The target is an F5/8 type C domain-containing protein from Protostomia.

Target sequence: MFDLALSEAGAQIILATSSDDKYPPENMIDGKDDTFWTTCGLYPQEFIIKFTSLVSINTIQISCYNVKKLKMEVSSDDNQAFKTLAEKELQPSDSAPQSEEISGRNVKAMNLRVVIESGYDHFCAVYKICVHGNAERS

Starting minibinder: EKYRASDPRFAALVLDFLKNDFGLTFLDADNYTVEVVPKGDYAYVKVTAKDGSSTRTYRLRGLKEYLERQ

Folding the sequences together gives this model.
Amino acid sequence: MFDLALSEAGAQIILATSSDDKYPPENMIDGKDDTFWTTCGLYPQEFIIKFTSLVSINTIQISCYNVKKLKMEVSSDDNQAFKTLAEKELQPSDSAPQSEEISGRNVKAMNLRVVIESGYDHFCAVYKICVHGNAERS
Amino acid sequence: EKYRASDPRFAALVLDFLKNDFGLTFLDADNYTVEVVPKGDYAYVKVTAKDGSSTRTYRLRGLKEYLERQ
Repeated sequence: MFDLALSEAGAQIILATSSDDKYPPENMIDGKDDTFWTTCGLYPQEFIIKFTSLVSINTIQISCYNVKKLKMEVSSDDNQAFKTLAEKELQPSDSAPQSEEISGRNVKAMNLRVVIESGYDHFCAVYKICVHGNAERS
Repeated sequence: EKYRASDPRFAALVLDFLKNDFGLTFLDADNYTVEVVPKGDYAYVKVTAKDGSSTRTYRLRGLKEYLERQ
């Protein structure tokens, strides 16, 4: 299984609701633990990862800060409506990043949409998102 | 630069892109206006509700390619 979300694997952030030149959304998929994307503005906040091909998602791991309600959605095509994969309410953390592992249930996806529906403060941050699974044969 | 939304057809195409490619199906030209600032491989698209209830900015990839296909 590979991390399908890595930018060096060809994955791209195709949409984000916040982008600061200092803390851009690509920081979530650069493979580094000490970079992050930070939000600015009202909830909800979201981003979309497009994979290089149709994939089967086994697990999603996310490391973040100040996130409360988190929703994961998938789309199997560029023009398909997103469908809900998972919803989580994360516990607050004062000194360490929040860490969650979410089952992908081997769903097929071209896109993963991550929606931060609410948080514990006016901003949140995402240090890293890893998507483990396999590329599908066409 | 050239993606400023003075043309109603341009605004509708941008909102269609957001709806079709990103699933933001609540966006429609009757209720929202757009402002586009291109920057390299992506664009900043500011979406403002005509009733004043919201404004949001999306950083998007693929808008130029979408418009060229239209």

All structures here, and all verdicts on whether a mutation helps or harms binding, are computed rather than measured.

What does G23A+R56K+R59M do to the starting binder?

Prediction: Computed binding goes down, and the starting design remains the parent. In the binder's third strand, R59 forms a salt bridge with target E26. Methionine keeps the backbone hydrogen bond to target A16 and lies against I13 and P25, but has no charge to offer E26. The salt bridge from binder K39 to target D21 also disappears. Binder K56 still bonds to the backbone of target P44, and loop residue A23, like the glycine, only grazes target R113. The lost charge pairs are a plausible cause.

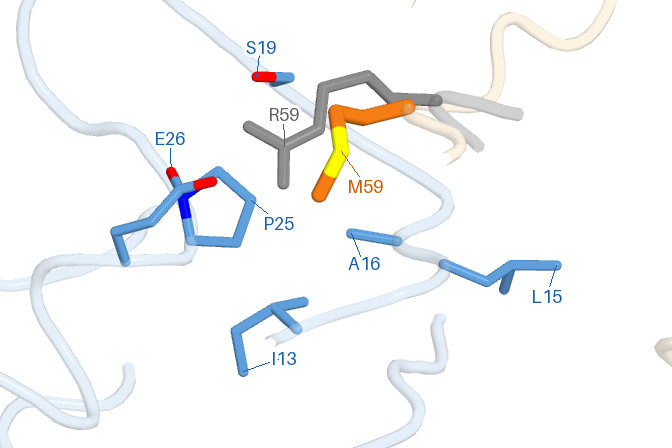
R59M, with the old side chain gray, the new one orange, and target residues including A16, P25 and E26 blue. The close-ups each come from a single predicted structure, whose polar contacts are dashed; the description keeps to bonds found in a majority of the models.

How does the binder fare with D16E+D21I in its first helix?

Prediction: The pair is predicted to be beneficial and becomes the parent. Binder position 16 has no lasting target contact with either side chain, while position 21 gives up a faint touch on target D78 and N79. Binder Y44 gains contact with target S18, and binder K39 loses its salt bridge. Removing an acid near target D78 may relieve repulsion.

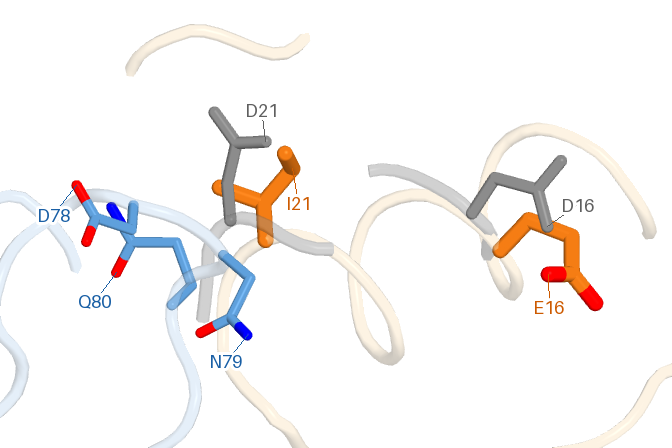
D21I and D16E on the binder, with target D78, N79 and Q80.

What follows from I21N+T57D+L60I?

Prediction: Computed binding goes up, and all three mutations are carried forward. Binder N21 brushes target D78, and I60 rests on target L15 as the leucine did. Binder position 57, in the third strand, trades a backbone hydrogen bond with target S18 for light contact with A16 and T17. Binder R59 gains contact with target S19, while binder Y44 leaves target S18 and binder R56 loses a bond to the backbone of target L42. These shifts do not readily explain the gain.

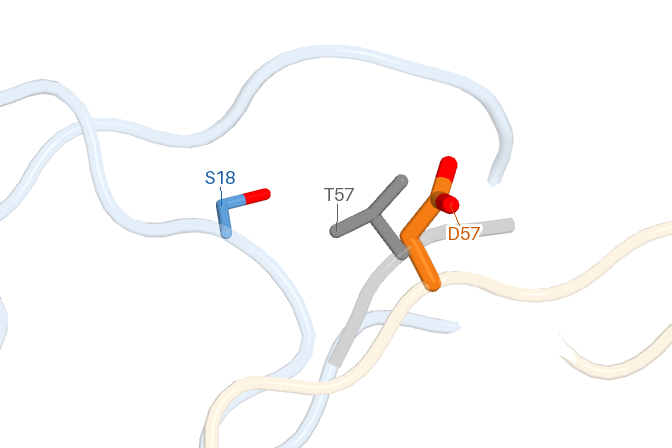
T57D on the binder, with target S18.

What is the effect of G23D+R59L?

Prediction: Computed binding drops sharply, so the parent stays. Binder D23 gains contact with target A81 and F82, including a hydrogen bond to the F82 backbone. Binder L59 holds on to target A16 and S19 but loses P25 and the E26 salt bridge, and binder R56 lets go of target P44. Both variants with an uncharged residue at 59 fare worse, suggesting that this acidic spot on the target favors a positive partner.

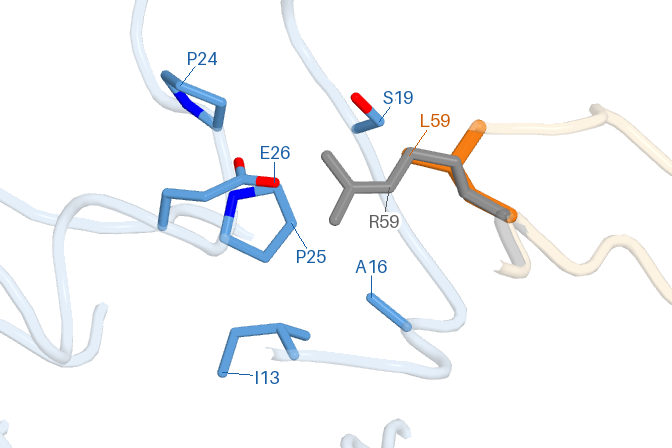
R59L on the binder, with target A16, S19, P25 and E26.

How does the third strand respond to I60L+R61W?

Prediction: The variant is predicted to be strongly deleterious and cannot be placed reliably on the target. In the parent, which is kept, I60 contacts target L15, while R61 lies along target Q12 and I14 and pairs with the I14 backbone. Earlier designs accommodate leucine at 60, so suspicion falls on tryptophan, whose rigid rings may not fit where a flexible arginine does.

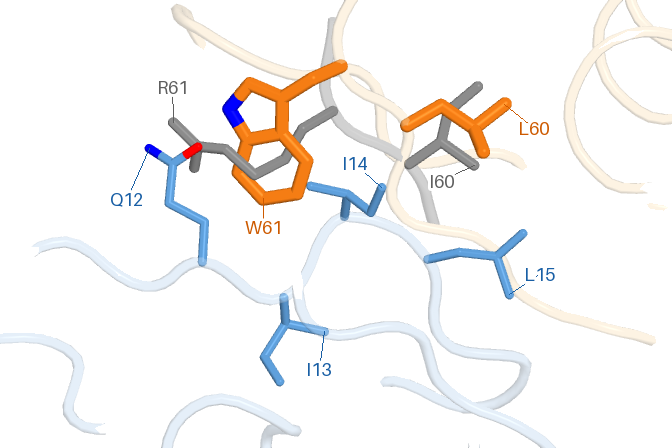
R61W and I60L on the binder, with target Q12, I13, I14 and L15.

What happens with F22Y+D57N+I60L?

Prediction: Computed binding goes far down, no dependable complex emerges, and the variant is dropped. The parent's F22, in the first helix, sits against a hydrophobic patch of target I14, L15 and I48, and its backbone bonds to target R113. A tyrosine hydroxyl could be costly to bury there. The other mutations alter light contacts with target A16 and T17 and the packing against L15, so the blame cannot be assigned firmly.

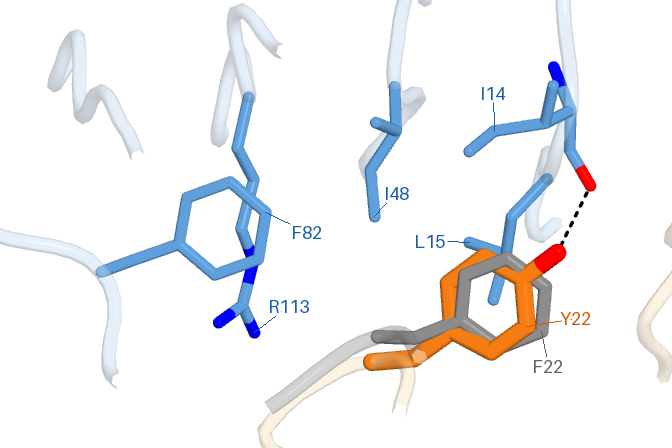
F22Y on the binder, with target I14, L15, I48, F82 and R113.

Where does Y42R+R56W+Y58L lead?

Prediction: This combination is expected to be strongly deleterious, and the parent stands. No trustworthy bound arrangement is found, leaving only the old contacts as clues. Binder Y42, in the second strand, hydrogen-bonds to target E26, binder R56 bonds to the backbone of target P44, and binder Y58 covers target L15 and T17. Leucine may cover that surface less well than an aromatic ring, but any of the three mutations could contribute.

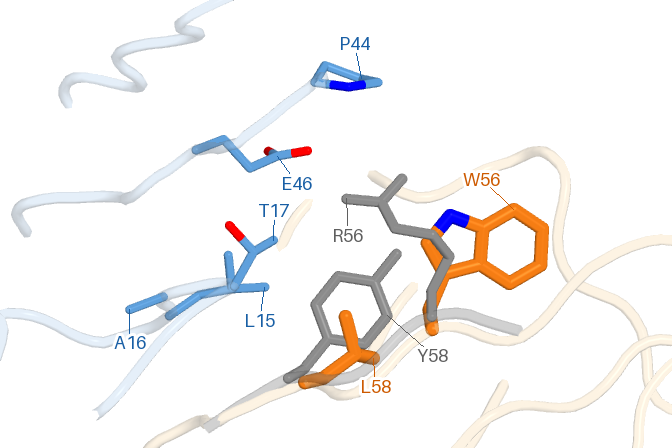
R56W and Y58L, with the variant overlaid on the parent's pose, beside target L15, T17 and P44.

What comes of G23A+K39I+R61K?

Prediction: Computed binding goes down, and none of these is kept. Binder A23 settles against target F82, which the glycine only skims, and first-strand position 39 makes no stable contact before or after. Binder K61 preserves the packing and backbone pairing with target I14 but loses Q12, and binder R56 loses its bond to target P44. Arginine's longer, broader side chain may span target Q12 and I14 better than lysine's.

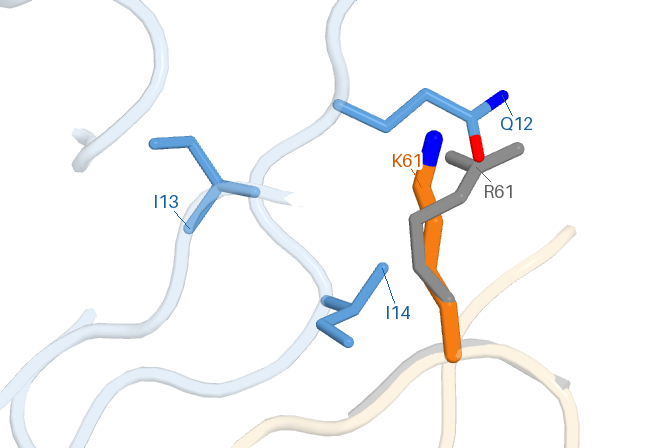
R61K on the binder, with target Q12, I13 and I14.

How does F22A+R56L+R59E compare with the parent?

Prediction: It is predicted to be highly deleterious and is discarded, with no credible placement on the target. Alanine removes the binder ring that meets target I14, L15 and I48, and the leucine side chain cannot hydrogen-bond to target P44. Glutamate at binder position 59 would face target E26 with a like charge. Lost hydrophobic contact and charge repulsion probably add up.

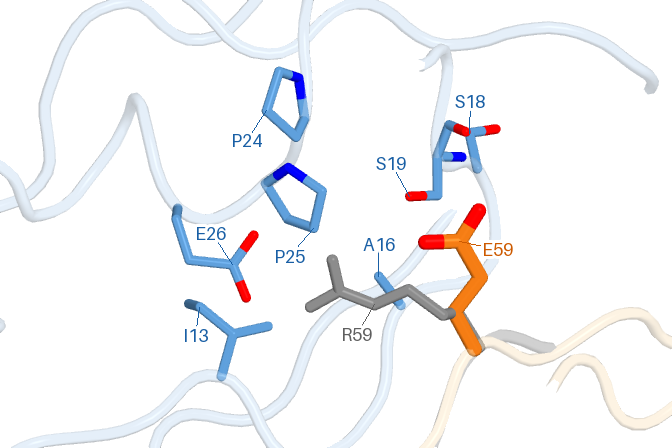
R59E, with the variant overlaid on the parent's pose, beside target S19, P25 and E26.

What does E1R+P38F+Y42F bring?

Prediction: Computed binding goes up, making this the new parent. Neither the binder's first residue nor first-strand position 38 engages the target steadily, before or after. Without its hydroxyl, binder F42 gives up the hydrogen bond to target E26 and only brushes I13 and E26. That bond appears dispensable, although the contacts leave the improvement unexplained.

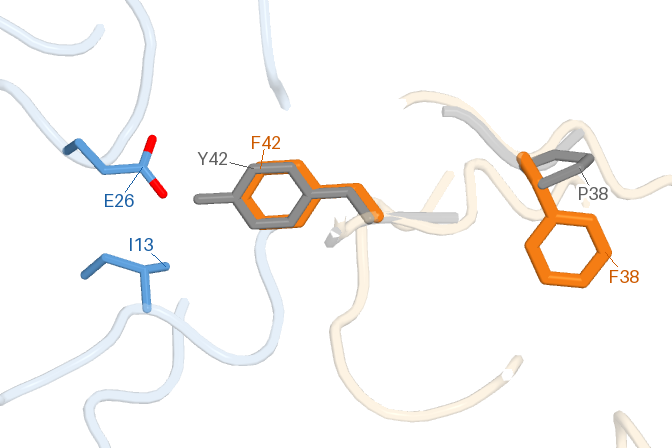
Y42F and P38F on the binder, with target I13 and E26.

What is the result of L24F+F42A?

Prediction: Computed binding falls steeply, and the parent is retained. In the binder loop, F24 leans on target L15, where leucine only grazes L15 and R113, while binder A42 loses touch with the target. The third strand's contacts shift too: D57 and Y58 gain backbone bonds to target S18, but Y58, R59 and R61 lose target T17, S19 and Q12, respectively. Binder Y44 gains a hydrogen bond to target D21. Changing the bulk at these two sites may unsettle the strand more than the new bonds can offset.

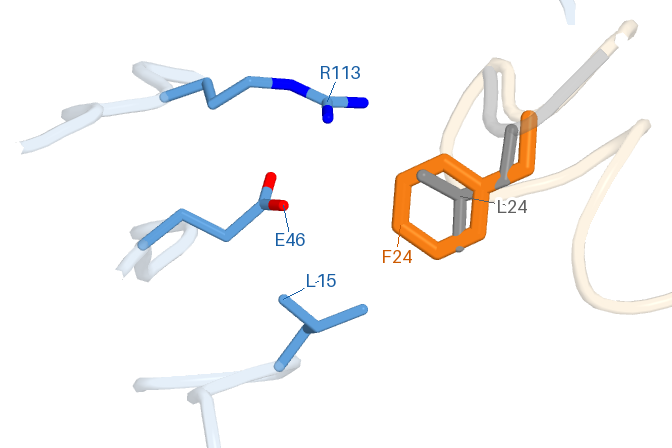
L24F on the binder, with target L15, E46 and R113.

How does D7S+K64R affect the design?

Prediction: The pair is predicted to be neutral and is not carried forward. Binder position 7 lies in a loop and position 64 in the second helix. Neither has a persistent target contact in parent or variant, which fits the lack of effect.

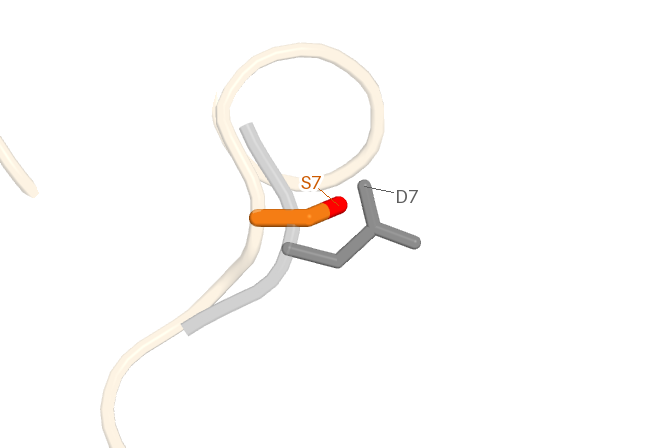
D7S on the binder, with no target residue near enough to draw.

What about S6L+F26H+R56T?

Prediction: Computed binding stays about level, and the parent is unchanged. Binder loop positions 6 and 26 remain off the interface. The short T56 loses arginine's hydrogen bond to the backbone of target P44 and just reaches T17. That bond therefore seems optional, and its loss is unlikely to be the main problem in earlier variants.

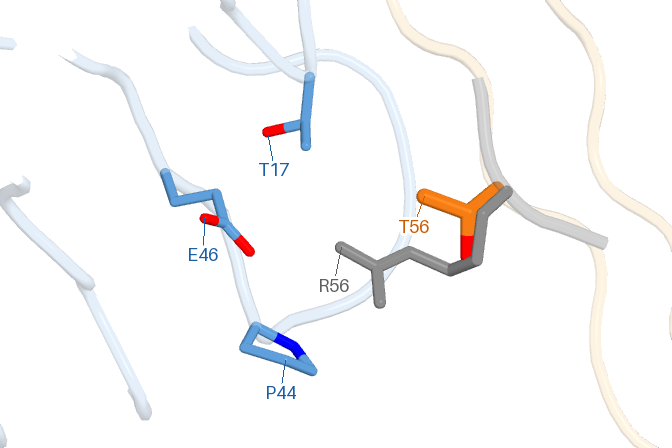
R56T on the binder, with target T17, P44 and E46.

How does F22I+D57T turn out?

Prediction: It is predicted to be strongly deleterious and is set aside. Binder I22 still meets target I14 and L15, but loses I48 and the backbone bond to R113, while binder L24 gains contact with target L15. Binder T57 skims target A16 and T17 just as aspartate does. The contacts point to position 22, where a hydrophobic side chain apparently also needs the reach and shape of phenylalanine.

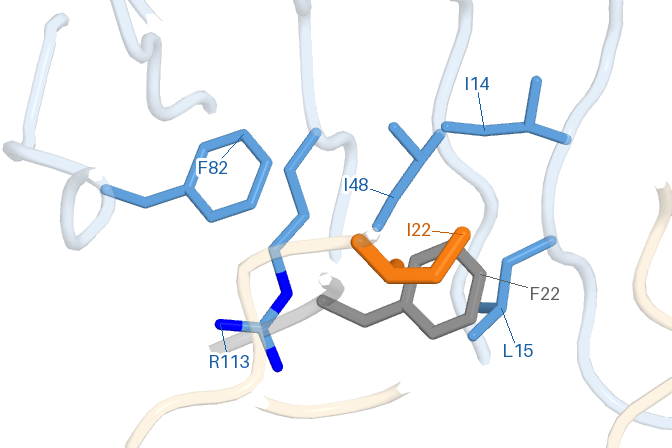
F22I on the binder, with target I14, L15, I48 and R113.

What does D7S+A11S do?

Prediction: The computed effect is neutral, so the parent stays. These serines, in a binder loop and the first helix, form no regular contact with the target, and neither do the residues they replace. Small polar side chains seem to be tolerated at both sites.

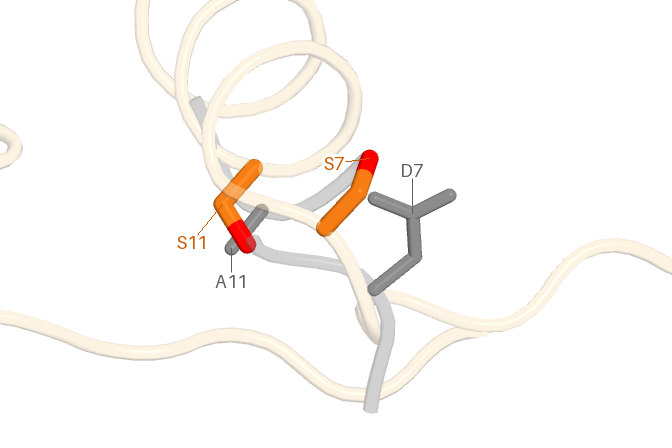
D7S and A11S on the binder, with no target residue close enough to show.

What happens with L18M+F26H?

Prediction: The pair is predicted to be beneficial and is kept. Binder position 18, in the first helix, and loop position 26 lack steady target contacts in either form, so the interface offers no explanation. F26H also occurs in a neutral variant, which hints at a role for L18M without isolating it.

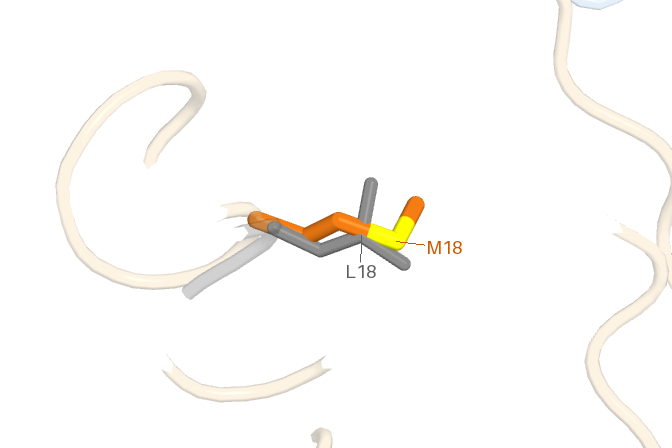
L18M on the binder, with no target residue within drawing range.

This variant is the best overall, with much better predicted binding than the start and a confidently modelled interface. It carries E1R+D16E+L18M+D21N+F26H+P38F+Y42F+T57D+L60I.

Final sequence: RKYRASDPRFAALVLEFMKNNFGLTHLDADNYTVEVVFKGDFAYVKVTAKDGSSTRDYRIRGLKEYLERQ

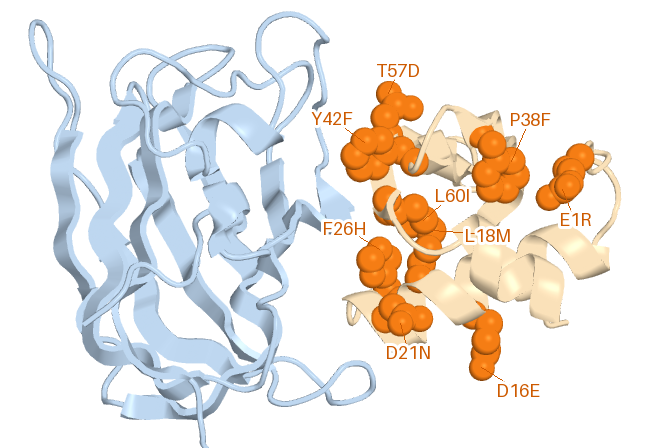
The whole final complex, with the target pale blue, the binder pale orange, and side chains that differ from the start as orange spheres.

For this target, the predictions favor a binder strand that pairs with the backbone of target I14 and A16, backed by hydrophobic cover around target L15. That cover comes from binder F22, which also reaches target I14 and I48, together with an aromatic Y58 and an aliphatic residue at 60. Arginine is favored at binder position 59, to pair with target E26, and at 61, to lie along target Q12 and I14. Binder position 56 looks more forgiving, and phenylalanine serves at 42.

The predictions argue against replacing binder F22 with a smaller or more polar residue, removing or reversing the charge at 59, or exchanging R61. Variants that lose the ring at 42 or 58 also fare poorly, and extra hydrogen bonds are no guarantee of improvement. Because the mutations come in groups, these preferences are inferences, but every predicted gain leaves binder F22, Y58, R59 and R61 in place and changes the residues around them.